Mutations in a nanobody modeled against a DUF3455 domain-containing protein

An exposed beta-strand poses two chemical problems at once: its backbone needs hydrogen-bond partners, and its nonpolar side chains need cover from water. The site on this DUF3455 domain-containing protein, from a Verrucomicrobiota bacterium, also places acidic loops beside its hydrophobic strands. The binder is a nanobody of 117 residues. All structures and changes in binding described here are computed predictions, not measurements.

Target sequence: MQAHRTWSLGLVLILLAVQQQSALPEDFPGMAVPENSAIVLAVAADGVQIYESKPNPSGGMQWSLKAPEAELKSASGDVLGRHTAGPSWILNDGSAIVGSLPPLKNVAAPGSISWLLLAVKAKSGSGTLDKVDYVMRVATDGGLAPADLPTAEGETVKVKYHAIYIFLRKF

Starting nanobody: QVQLQESGGGLVQAGGSLRLSCAASGSKTEIHFYGWYRQAPGKQRELVAVIFIPVALYADSVKGRFTISRDNAKNTVYLQMDSLRPEDTAVYYCNAEGGGTGEIDYWGQGTQVTVSS

Numbering is sequential along each chain and follows no antibody scheme. In the starting model, binder F33, L47, V50 and I104 gather around target I39, while CDR2 covers target V33, W115 and I164. Each design is built on and compared with the best one so far, called the reference.

The binder is first changed by F52Y, Y58D and I104F, and the predicted result is impaired binding. In CDR3, F104 reaches target L41 and A42 as well as I39, but loses the backbone hydrogen bond that I104 makes with target V40. In CDR2, Y52 still lies against target I164, and D58 keeps the backbone bond to target V33. The pose shifts, and the wider nonpolar contact may not repay the lost backbone pairing.

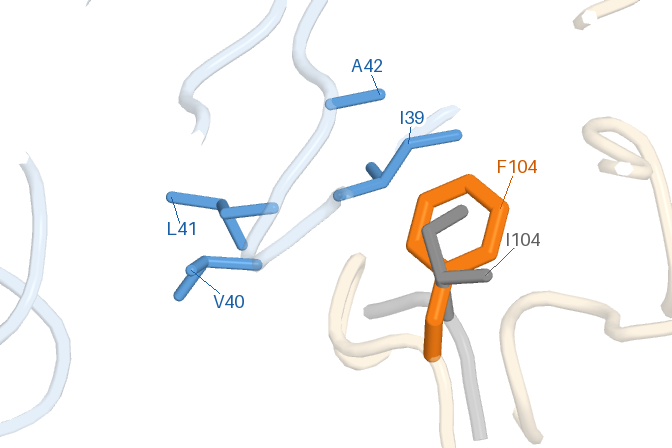
I104F beside target I39, V40, L41 and A42, with the old side chain gray, the new one orange and target residues blue. Throughout, dashed lines are the polar contacts of just the one model drawn; a bond that most other predictions lack is treated as absent in the text.

When V55S, G102S and I104L are modeled, the complex is strongly destabilized. In CDR2, V55 covers target W115 and A139, whereas the smaller, polar serine sits by target D27 and F28 in a shifted pose. CDR3 positions 102 and 104 lose their backbone bonds to target A42 and V40. Either loss could contribute.

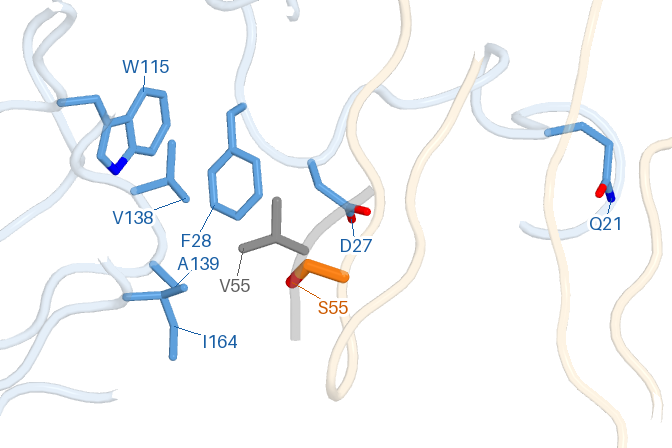
V55S with target D27, F28, W115 and A139.

Following F33M and F52N, the nanobody is expected to bind far less tightly. In the reference, F33 of CDR1 rests on target I39 and A42, and F52 on target I164. Removing both rings plausibly costs hydrophobic cover, but the variant cannot be placed reliably, so its contacts are unknown.

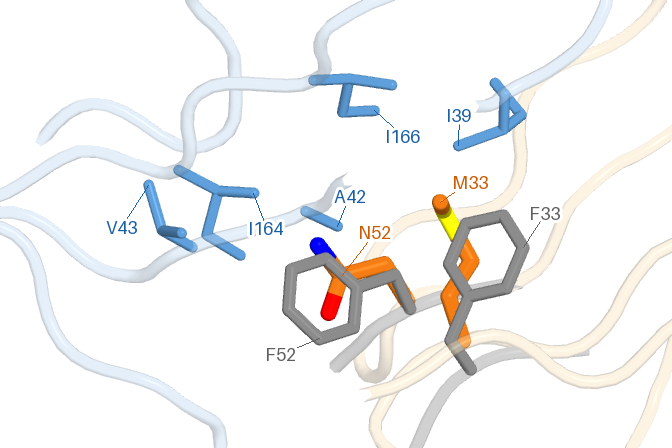
F52N and F33M, laid onto the reference pose, with target I39, A42, I164 and I166.

The mutations F33Y, T101L and E103Q impair predicted binding. Y33 keeps the contacts with target I39 and A42. In CDR3, L101 settles against target L80 and D93, where threonine only grazed the surface, and Q103 gives up the hydrogen bond from glutamate to target T128. Binder L47 also trades its backbone partner, target E35, for S37. No single mutation can be blamed.

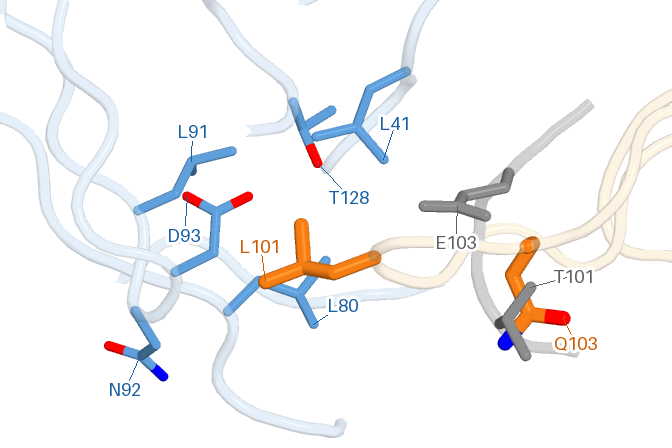
T101L and E103Q near target L80, D93 and T128, with the old binder laid onto the new pose.

Modeling A56S, Y58F and G102R greatly destabilizes the complex. In the reference, A56 only brushes target F28, while Y58 and G102 pair through their backbones with target V33 and A42. Arginine may be too bulky where glycine approaches the strand, although no dependable pose is available to check this.

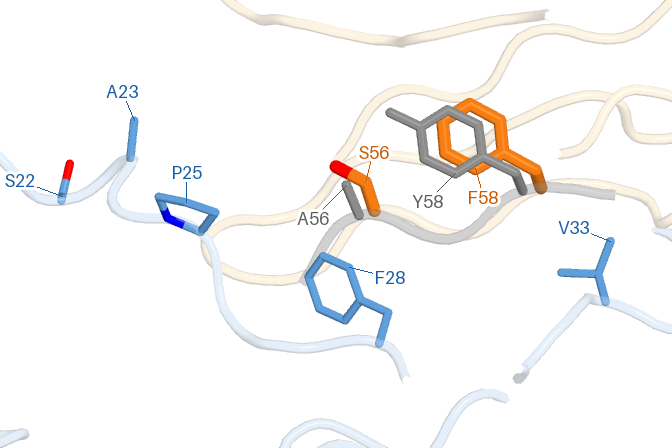
A56S and Y58F with target P25, F28 and V33.

With Y58I, G100E and G102Y, the nanobody is predicted to bind much more weakly. All three original residues make backbone hydrogen bonds: Y58 to target V33, G100 to target S74 and S76, and G102 to target A42. The variant's placement is uncertain. Replacing two glycines with large residues could deny CDR3 the shape those bonds require.

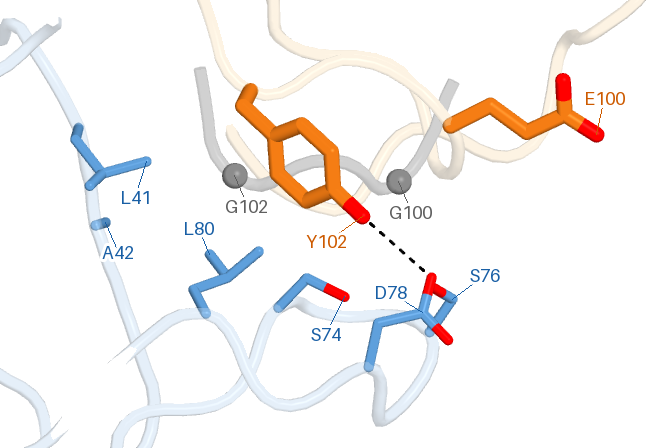
G102Y and G100E with target L41, A42, S74 and S76.

The binder is changed by Y34V and P54R, and a large enhancement of predicted binding follows. Position 54 in CDR2, which has no steady contact as proline, now forms a backbone hydrogen bond with target E26. Removing proline frees a backbone amide, and a positive charge may suit this acidic loop, though no salt bridge appears. Binder F52 and I53 gain contacts with target V43 and A75, respectively. Position 34 in CDR1 has no steady contact before or after, but could act indirectly. Both mutations enter the reference.

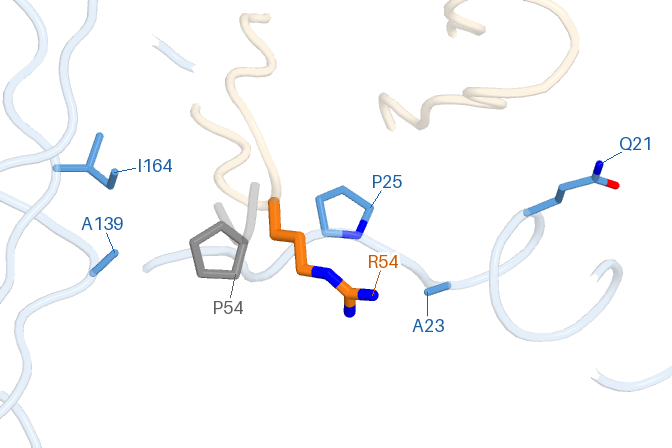
P54R with target Q21, A23, P25 and A139.

When V55T, G99L and G102A are modeled, the complex is stabilized. T55 retains valine's contacts with target F28 and I164, though not V138. Unlike serine, threonine keeps a branched shape and a methyl group, which may be why it is tolerated. CDR3 positions 99 and 102 have no steady contact in either model, while binder F33 gains target L41 and A42. The mutated residues' own contacts do not explain the gain. All three are carried forward.

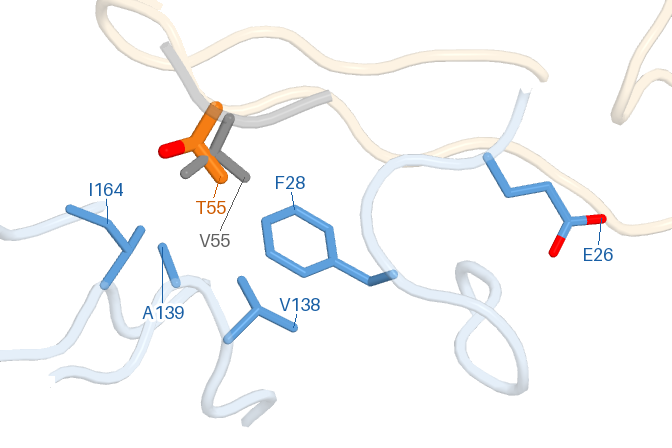
V55T with target F28, V138 and I164.

Following F52I and A56T, the nanobody is expected to bind less tightly. The F52 ring spans target A42, V43, A75 and I164, whereas isoleucine reaches only target I166. T56, like alanine, just skims target D27. The pose shifts and binder F33 and I53 lose packing contacts, suggesting that the cost is spread over several residues.

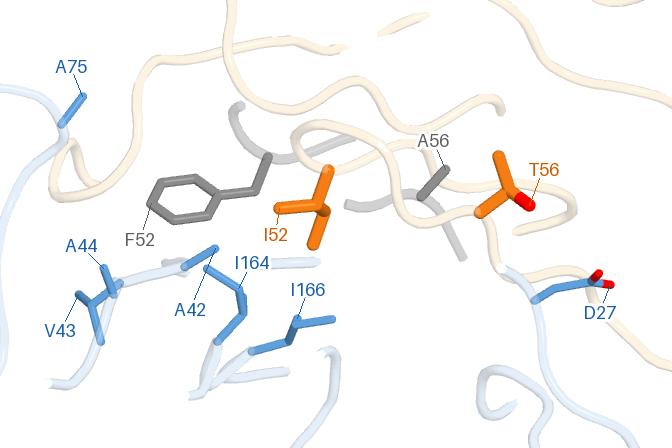
F52I and A56T with target D27, A42, V43, A75, I164 and I166.

The CDR3 mutations E97M and T101S enhance predicted binding. E97 hardly meets target L41, but methionine lies against target I39, and a flexible nonpolar chain probably suits this strand better than a carboxylate. S101 lightly touches target L41, where threonine had no steady contact. The pose shifts, moving binder F33 from target I39 and L41 toward I164, and binder L99 now rests on target A42, V43 and A75. Both mutations join the reference, their separate shares unresolved.

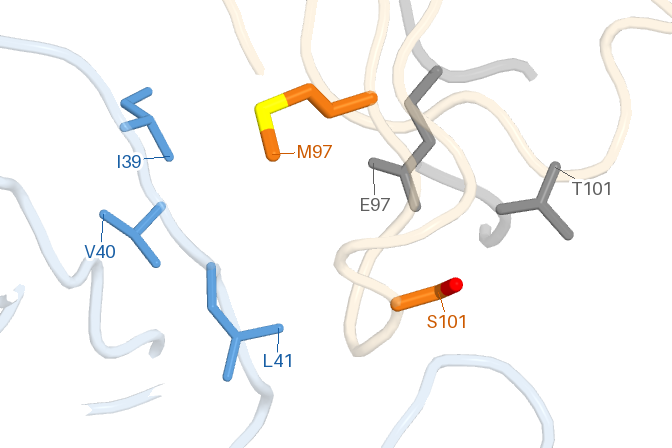
E97M and T101S by target I39, V40 and L41, with the old binder laid onto the new pose.

When H32V, V50K and A59R are modeled, the complex is destabilized. The nanobody adopts a different pose, with CDR1 position 32 moving from target A75 to I39 and A42. In CDR2, K50 bonds to the backbone of target D27, and R59 loses alanine's faint contact with target V33 and E35. A charge may be unwelcome at position 50, where valine lies near the nonpolar target V33 and I39.

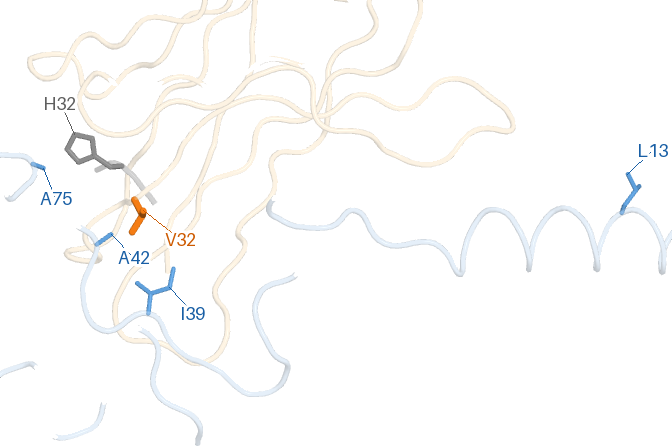
H32V with target L13, I39, A42 and A75.

After L99A and S101R, the nanobody is predicted to bind far less tightly. L99 both covers target A42, V43 and A75 and pairs with the A75 backbone, while alanine merely brushes target S74 and S76. R101 finds no steady partner. The pose shifts and binder F33 leaves target I164 and I166. Loss of a leucine anchor is a likely cause, though the arginine may contribute.

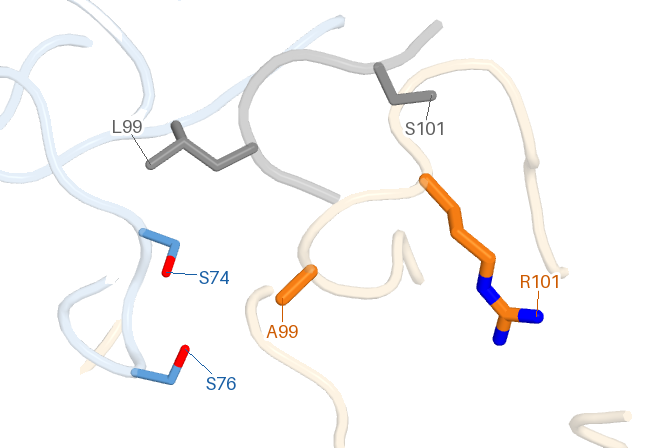
L99A and S101R near target S74 and S76, with the old binder laid onto the new pose.

The binder is changed by F52G and G98R, with no net effect on predicted binding. Glycine abandons the ring's contacts with target V138, I164 and I166, and position 98 in CDR3 still only grazes target A42. Meanwhile binder R54 exchanges its bond to target E26 for a salt bridge with target D141 and a hydrogen bond to the T140 backbone, and binder V50 gains target I39. These gains may offset the missing ring. The reference is retained.

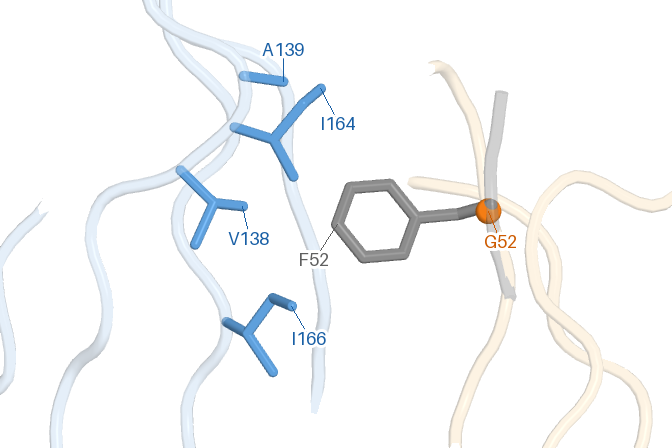
F52G with target V138, A139, I164 and I166.

When T29S and H32T are modeled in CDR1, the complex is essentially unaffected. Position 29 has no steady contact either way, and T32 loses histidine's contact with target A75, which therefore seems to matter little. Neither mutation is kept.

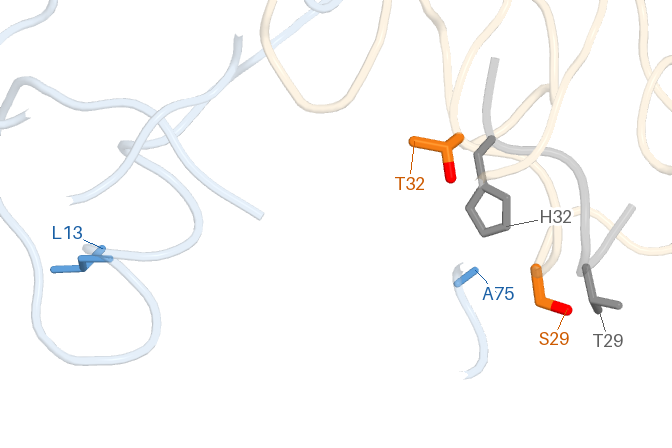
H32T and T29S with target L13 and A75.

Following A59M and A102Y, the nanobody is expected to bind less tightly. Y102 reaches target L41, L80 and T128, where alanine has no steady contact, and M59 remains only marginally in touch near target V33. Binder F33, however, loses target I164. The added CDR3 contact may come at the expense of central packing, but the contacts do not settle this.

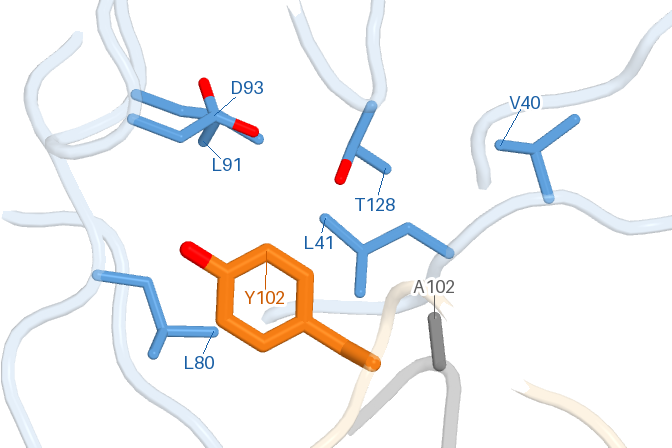
A102Y with target L41, L80 and T128.

The mutations R54L, L57P and L99F severely impair predicted binding. Each replaces an engaged residue: R54 pairs with the backbone of target E26, L57 covers target M31 and V33, and L99 fits against target A42, V43 and A75. Proline could distort CDR2, leucine removes a charge near an acidic loop, and phenylalanine may be too large. Without a trustworthy pose, these remain conjectures.

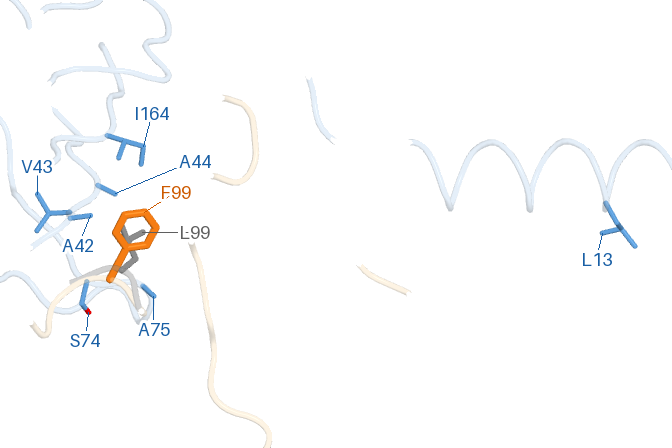
L99F with target A42, V43, A44 and A75.

The best design overall carries Y34V, P54R, V55T, E97M, G99L, T101S and G102A. Its interface is confidently modeled, and its predicted binding is far better than that of the starting nanobody.

Final sequence: QVQLQESGGGLVQAGGSLRLSCAASGSKTEIHFVGWYRQAPGKQRELVAVIFIRTALYADSVKGRFTISRDNAKNTVYLQMDSLRPEDTAVYYCNAMGLGSAEIDYWGQGTQVTVSS

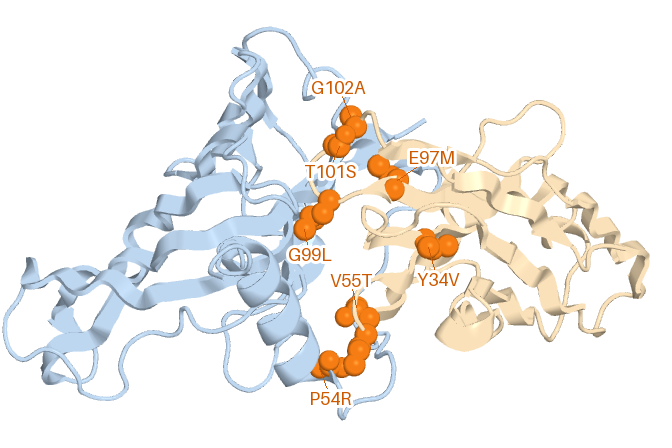
The whole final complex, with the target pale blue, the binder pale orange and side chains that differ from the start as orange spheres.

The predictions favor a binder that covers this target's strands with nonpolar side chains while satisfying its exposed backbone. Binder F33 and F52 cover target I164 and I166, binder L47 and M97 meet target I39, binder L99 fits against target A42, V43 and A75, and binder L57 covers target M31 and V33. Around them, binder L47, Y58 and G100 pair through their backbones with target S37, V33 and A42, respectively, and binder R54 and A56 pair with target E26.

On the binder, the favored choices are phenylalanine at 33, leucine at 57 and 99, methionine at 97, arginine at 54, a small branched residue at 55, and small residues at 56 and 100 through 102. Binder H32 appears dispensable, as does the F52 ring when other contacts compensate. The predictions argue against bulky residues at binder positions 59 and 100 through 102, a charge at 50 and proline at 57, and suggest that extra side-chain contact is a poor trade for established backbone bonds or central packing. Because every design combines mutations, each preference is an inference.